The target was phosphoribosyl-ATP pyrophosphatase from Planctomycetota.

Target sequence: MSQPREILESLERVVWERKNAPSEKSYTSRLFSEGVPAIGAKVTEEAGELVEAAARESVERVVCEAADLLYHMLVLLAFRAVPLSRVEDELARRFGISGLAEKASRTDTAGIGQSAGGKNDCSK

Starting nanobody, numbered sequentially along the chain: QVQLQESGGGLVQAGGSLRLSCAASGNTFGILAMGWYRQAPGKEREFVAGIYVNGLTIYADSVKGRFTISRDNAKNTVYLQMNSLKPEDTAVYYCAVIRSPGRGSLEIYVYWGQGTQVTVSS

Backbone model:
Amino acid sequence: MSQPREILESLERVVWERKNAPSEKSYTSRLFSEGVPAIGAKVTEEAGELVEAAARESVERVVCEAADLLYHMLVLLAFRAVPLSRVEDELARRFGISGLAEKASRTDTAGIGQSAGGKNDCSK
Amino acid sequence: QVQLQESGGGLVQAGGSLRLSCAASGNTFGILAMGWYRQAPGKEREFVAGIYVNGLTIYADSVKGRFTISRDNAKNTVYLQMNSLKPEDTAVYYCAVIRSPGRGSLEIYVYWGQGTQVTVSS
Repeated sequence: MSQPREILESLERVVWERKNAPSEKSYTSRLFSEGVPAIGAKVTEEAGELVEAAARESVERVVCEAADLLYHMLVLLAFRAVPLSRVEDELARRFGISGLAEKASRTDTAGIGQSAGGKNDCSK
Repeated sequence: QVQLQESGGGLVQAGGSLRLSCAASGNTFGILAMGWYRQAPGKEREFVAGIYVNGLTIYADSVKGRFTISRDNAKNTVYLQMNSLKPEDTAVYYCAVIRSPGRGSLEIYVYWGQGTQVTVSS
């Protein structure tokens, strides 16, 4: 519940820091310098890879591709100066819930995403 | 390395049309997007149009409705159909390719063509 939100918020901060302190050698800085064409290319690629992993690959690959997609989505949002909280607000509006993280206190989602931790490399 | 061969530029009167093409060769595995940028004298290079490997297209606001990007995936070739050309479209047009080497890679490469001149006279 709160840990996934905390991790995403922490990642968002890192992404914004890299946007505001660019380096020509940083992958994230290069994405910001190239803009939507490059960032969109990665979002599109990772979405396709996630679907492929879900259809015919391991759970470990699904987790890796989902993480890659989330990262690039955060970069795209930051490029347009959209904080993650605005996305969370929209989701809460759709489901009648302020802050999705509150569900874990109500429903104990035992087995939330605890893959048995395969050693699979996300780069495969 | 990706090599880009551009063609189709030239001189045209306002209201006219041109079609640019750009063929990618060499290490074309992992191409995620192809597109066009332009640079007018004294200005920064600006995005014009792009097409992703899944067919999704994006356009700069200044060219929407007048320019159409398309791609021949089998030939790794991108086309820019430019209609209703205006003098402000005058620029060197550069083909660009965005490539990433593999799954899980945190590397992205942008390759540029040599540019082709488009001149729109009033």

Every structure and outcome here reflects a computed prediction of the interface rather than an experiment.

The first change was L106M, in the binder's CDR3, where the leucine rested against target Y27. The variant looked like a better binder than the starting design in the prediction. Methionine kept the contact with Y27 and also reached target H72, probably because its longer, unbranched side chain could bend to meet both rings. M106 was carried forward.

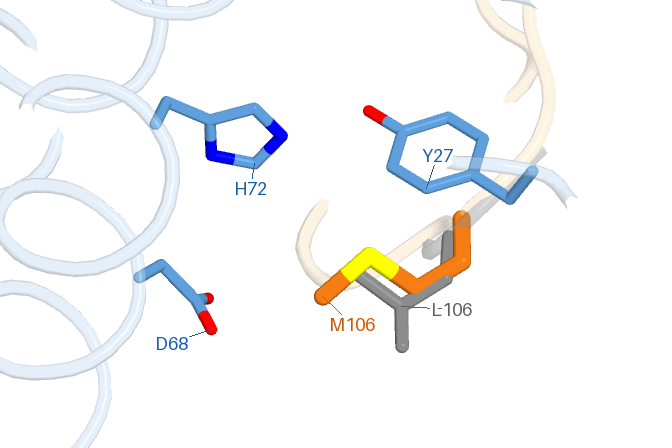
L106M beside target Y27, D68 and H72, with the old side chain in gray, the new one in orange and the target's residues in blue. Dashes in these pictures mark polar contacts in a single prediction; the text counts only contacts that most of the models share.

R103W and M106V were made together in CDR3. R103 lay against target E49 and formed salt bridges with E57 and E65, close to the like charge of target R61, while M106 touched Y27 and H72. After these changes, the predicted affinity was far lower. The binder could no longer be placed reliably. Tryptophan cannot form salt bridges and valine lacks methionine's reach, so either could have been responsible, and neither was kept.

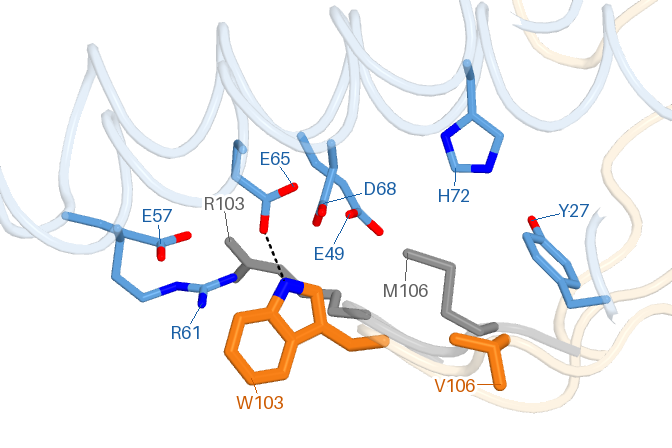
R103W and M106V among target Y27, E49, E57, R61, E65 and H72.

I108D altered a CDR3 residue whose side chain met target L31 and K42 and whose backbone hydrogen-bonded to target R30. Against the target, this form was predicted to perform far worse than the best design so far. No dependable binding arrangement emerged. Despite the positive residues nearby, the likely difficulty was the cost of stripping water from a carboxylate to set it against leucine and the hydrocarbon stem of lysine. I108 stayed.

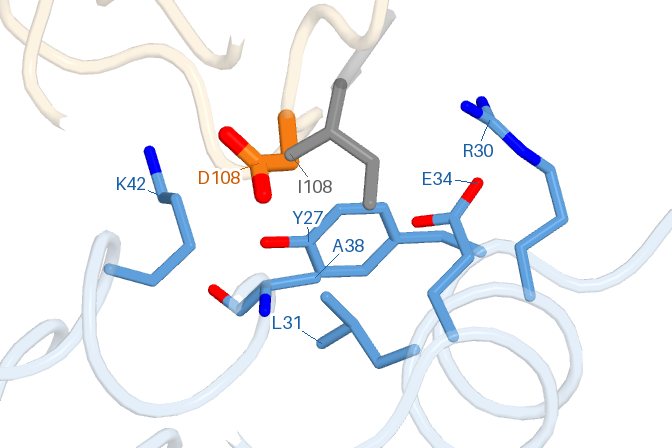
I108D with target Y27, R30, L31 and K42.

The next variant combined L32Y in CDR1 with R103H. L32 sat against target A41 and E45, and R103 bridged to E57 and E65. In predicted binding, the best design so far held a large advantage. The variant's position on the target was uncertain. Tyrosine may have been too bulky, or the shorter, mostly neutral histidine unable to replace the salt bridges. Both were discarded.

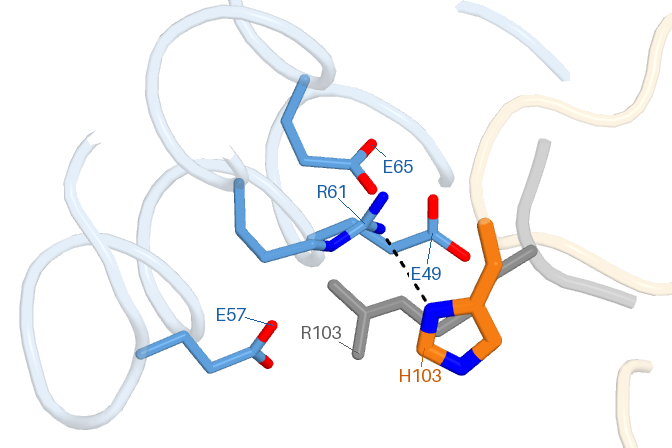
R103H with target E49, E57, R61 and E65.

L32F was paired with G104R, replacing the leucine against target A41 and E45 and a CDR3 glycine that only grazed target E49 and D68. The variant looked like a far worse binder in the prediction, which yielded no trustworthy complex. Both aromatic residues tried at 32 had now appeared in poor variants, suggesting limited room, but each had a companion change. Here the loop might equally have needed glycine's flexibility. Neither change was retained.

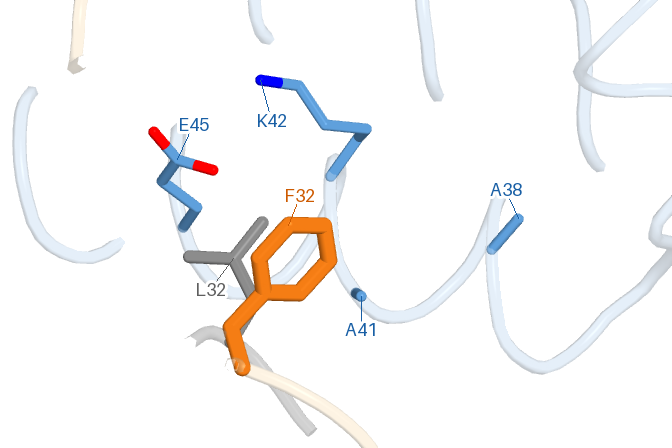
L32F with target A38, A41, K42 and E45.

M106L and I108V came next, at the methionine touching target Y27 and H72 and the isoleucine touching L31 and K42. After the pair, the computed affinity was far lower, and the binder had no well-defined placement. Leucine at 106 merely restored the starting residue, whose disadvantage had been more modest, so suspicion fell on valine. Even one missing carbon at 108 may have loosened the fit. The pair was dropped.

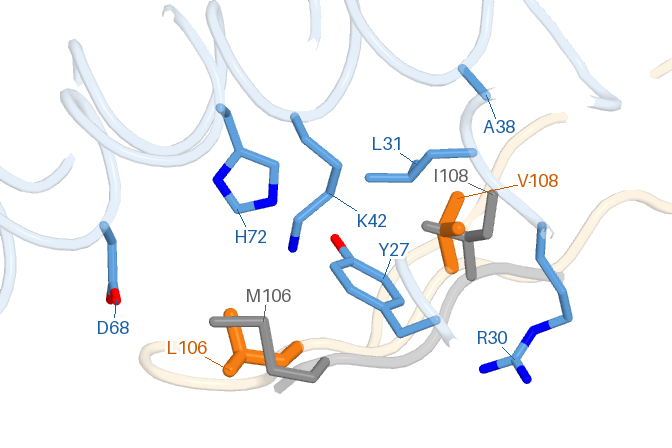
I108V and M106L with target Y27, R30, L31, K42 and H72.

L32I was combined with V53R in CDR2. L32 touched target A41 and E45, whereas V53 had no consistent partner. This form was predicted to perform better against the target than the best design so far. I32 added a contact with K42, and R53 lay along E45 and formed a salt bridge with it, although binder N54 lost touch with target T44. The reshaped aliphatic contact and the new charge pair were both plausible contributors, and both were carried forward.

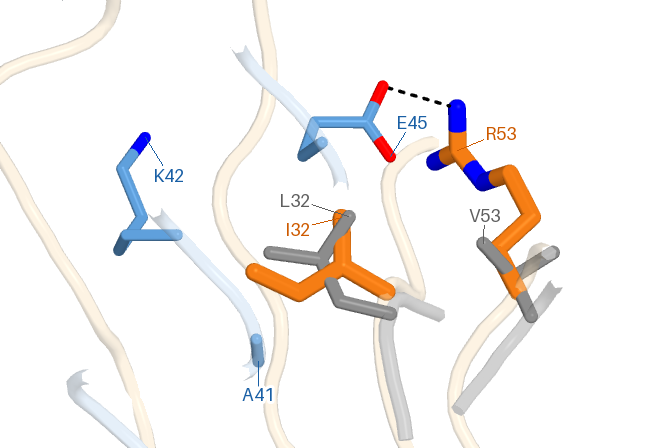
L32I and V53R with target A41, K42 and E45.

R103D and G104A changed the arginine that bridged to target E57 and E65 and the glycine that brushed E46, E49 and D68. The predicted binding comparison favored the best design so far. Neither new residue held a steady contact, and the backbone of binder S105 lost its hydrogen bond to target K42, though binder I108 gained Y27 and A38. Aspartate was probably ill suited to so acidic a patch, but alanine may also have altered the loop. Both were set aside.

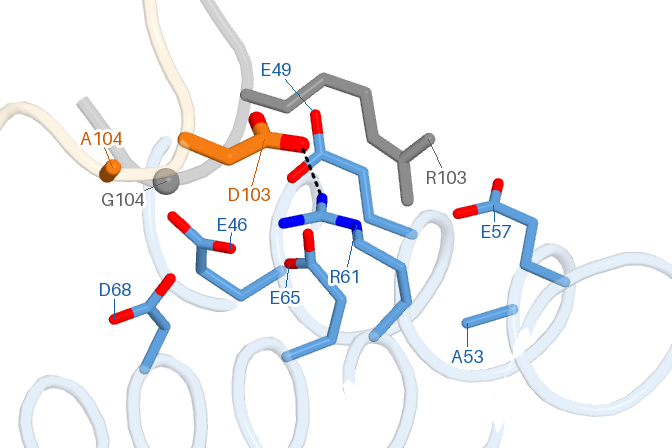
R103D and G104A with target E46, E49, E57, R61, E65 and D68.

I32Q acted alone on the isoleucine that touched target A41, K42 and E45. The modelled variant looked like a worse binder than the best design so far. Glutamine kept only E45, and binder R53 lost both its close contact and its salt bridge with that glutamate, while binder I108 gained Y27. A compact nonpolar residue at 32 seemed to fill the site and to help its neighbor stay engaged. I32 remained.

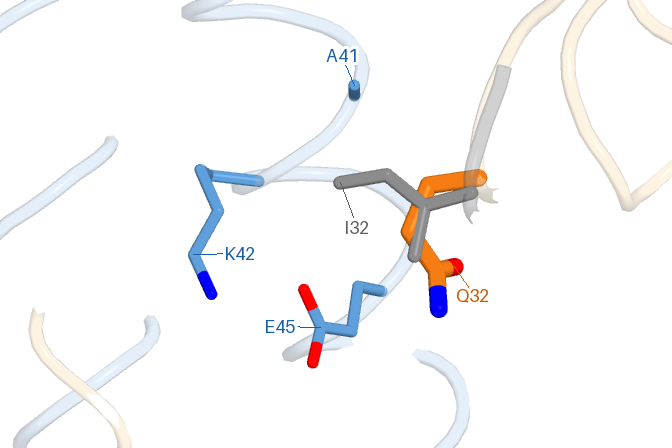
I32Q with target A41, K42 and E45.

A33W replaced a CDR1 alanine that scarcely reached target A41. After A33W, the predicted affinity was higher. The tryptophan lay against target P37, a contact that the binder's framework residue F47 gave up. Binder Y52 lost T44, and R53 lost its close packing with E45 but kept the salt bridge. Aromatic faces pair well with proline rings, which may have outweighed those losses. W33 was carried forward.

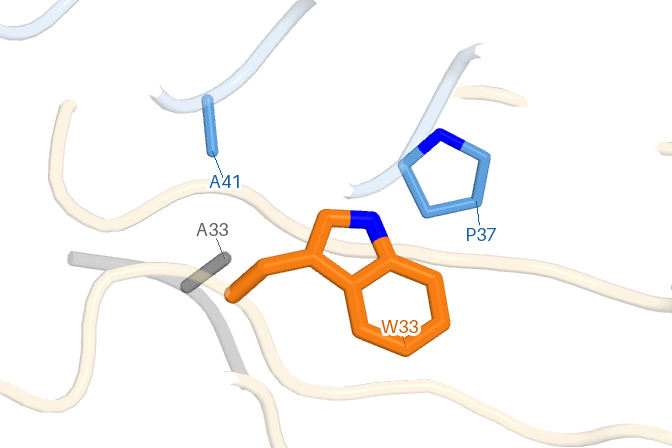
A33W with target P37 and A41.

W33I and M106I replaced the tryptophan on target P37 and the methionine that by then touched Y27, Y71 and H72. Against the target, this form performed far worse than the best design so far in the computation, and its docking was left unresolved. It had traded away both a broad ring and a flexible chain for a shorter, branched residue, and the two effects could not be separated. Neither change survived.

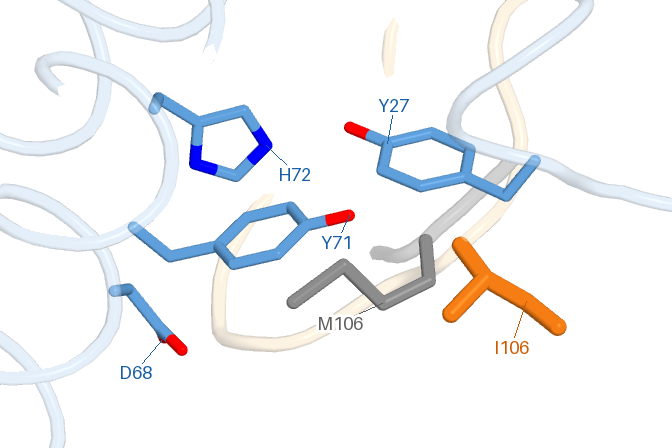
M106I with target Y27, D68, Y71 and H72.

Y52L changed a CDR2 tyrosine that hydrogen-bonded to the backbone of target V36 and covered P37, G40 and A41. In predicted binding, the advantage went to the best design so far. Leucine touched only A41 and T44, although binder I32 regained K42. The tyrosine probably served two purposes, its ring lying flat over small helical residues and its hydroxyl anchoring it to the backbone. Y52 was kept.

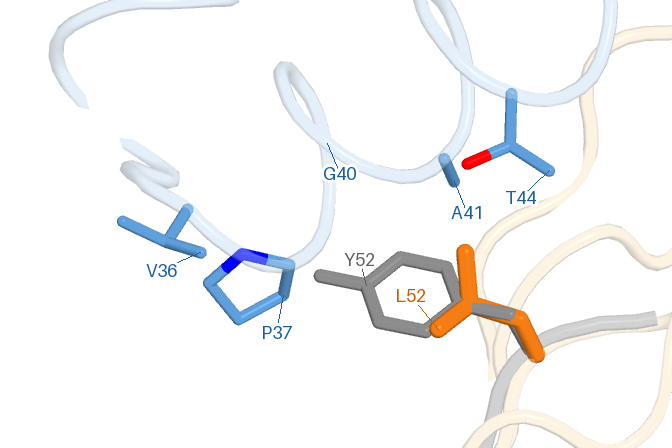
Y52L with target V36, P37, G40, A41 and T44.

G30R in CDR1 was joined by S100D in CDR3. G30 made no lasting contact, and S100 hydrogen-bonded to target K42. The variant looked like a better binder than the best design so far in the prediction. The new binder R30 formed salt bridges with target E45 and E49, though it approached the like charge of K42, and D100 formed a salt bridge with that lysine. Binder S105 lost its backbone hydrogen bond to K42, and I108 gained Y27 while losing its packing with target R30. Matching neighboring charges of both signs probably helped, but the individual contributions were unknown. Both changes were carried forward.

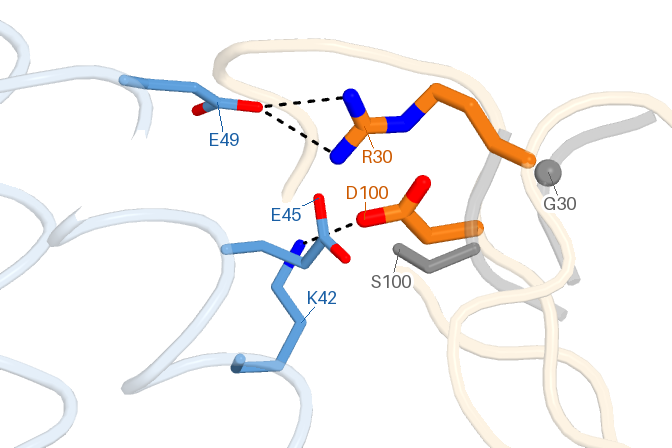
G30R and S100D with target K42, E45 and E49.

R30Y and R103T replaced two binder arginines, the first bridging to target E45 and E49 and the second to E57 and E65. After these changes, the expected affinity was far lower. Y30 found no stable partner, and T103 only touched and hydrogen-bonded to E49. Binder M106 also lost H72, and I108 lost Y27 and L31. Removing both positive charges apparently loosened even the nonpolar contacts of CDR3, though neither change could be blamed alone. Both arginines stayed.

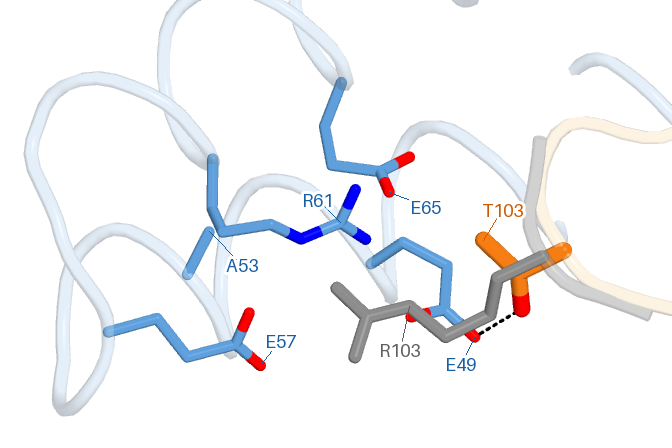
R103T with target E49, A53, E57, R61 and E65.

R53V restored the starting valine in place of the arginine that bridged to target E45. This form was predicted to perform worse against the target than the best design so far. Valine only skimmed T44 and E45, and added contacts of binder W33 with A41 and N54 with T44 did not compensate. This isolated a benefit of R53, most likely its salt bridge, and the arginine was retained.

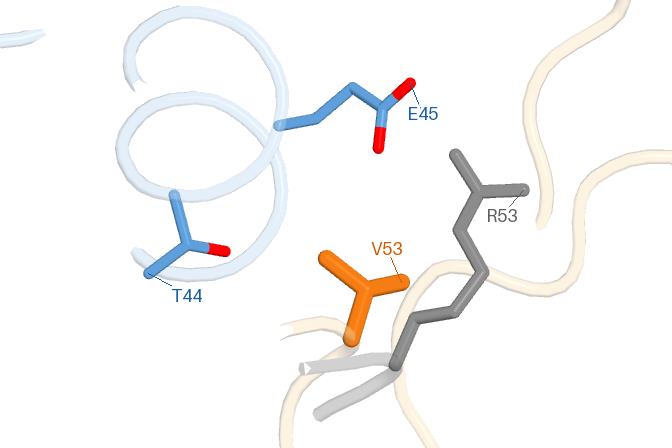
R53V with target T44 and E45.

The overall best design carried G30R, L32I, A33W, V53R, S100D and L106M. It had a confidently modelled interface and was predicted to bind far better than the starting nanobody.

Final sequence: QVQLQESGGGLVQAGGSLRLSCAASGNTFRIIWMGWYRQAPGKEREFVAGIYRNGLTIYADSVKGRFTISRDNAKNTVYLQMNSLKPEDTAVYYCAVIRDPGRGSMEIYVYWGQGTQVTVSS

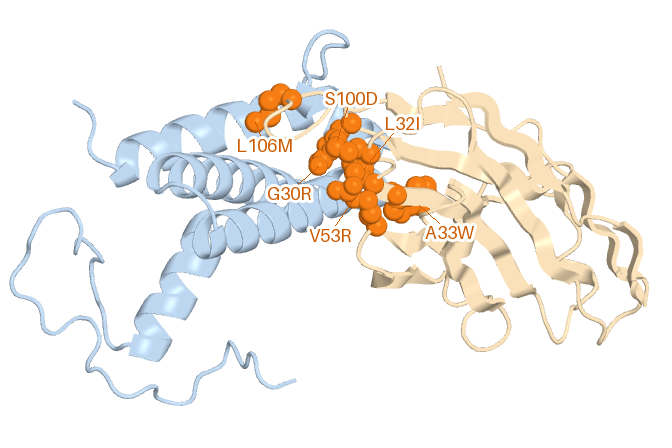
The whole final complex, with the target in pale blue, the binder in pale orange and the side chains that differ from the start as orange spheres.

The predictions favored a binder that fitted the target's helices closely and complemented their charges. Over target V36 to A41, they favored tryptophan at binder position 33, tyrosine at 52 and a compact aliphatic residue at 32. In CDR3, they favored flexible methionine at 106 against target Y27, Y71 and H72, and isoleucine at 108 against Y27, L31 and K42. Binder I98 on P37 and A38, V110 on E34, and E107 paired with target R30 also contributed contacts but were never varied.

The target's acidic surface was best served by arginines at binder positions 30, 53 and 103, facing E45, E49, E57 and E65, with aspartate at 100 answering K42. Of these, only R53 was tested alone, although every variant lacking R103 fared worse. The clearest things to avoid were a charged or smaller residue at 108, glutamine at 32, leucine at 52 and loss of the arginine at 53. Aromatic residues at 32, valine or isoleucine at 106, and replacements for G104 were also disfavored, but only in combination with other changes.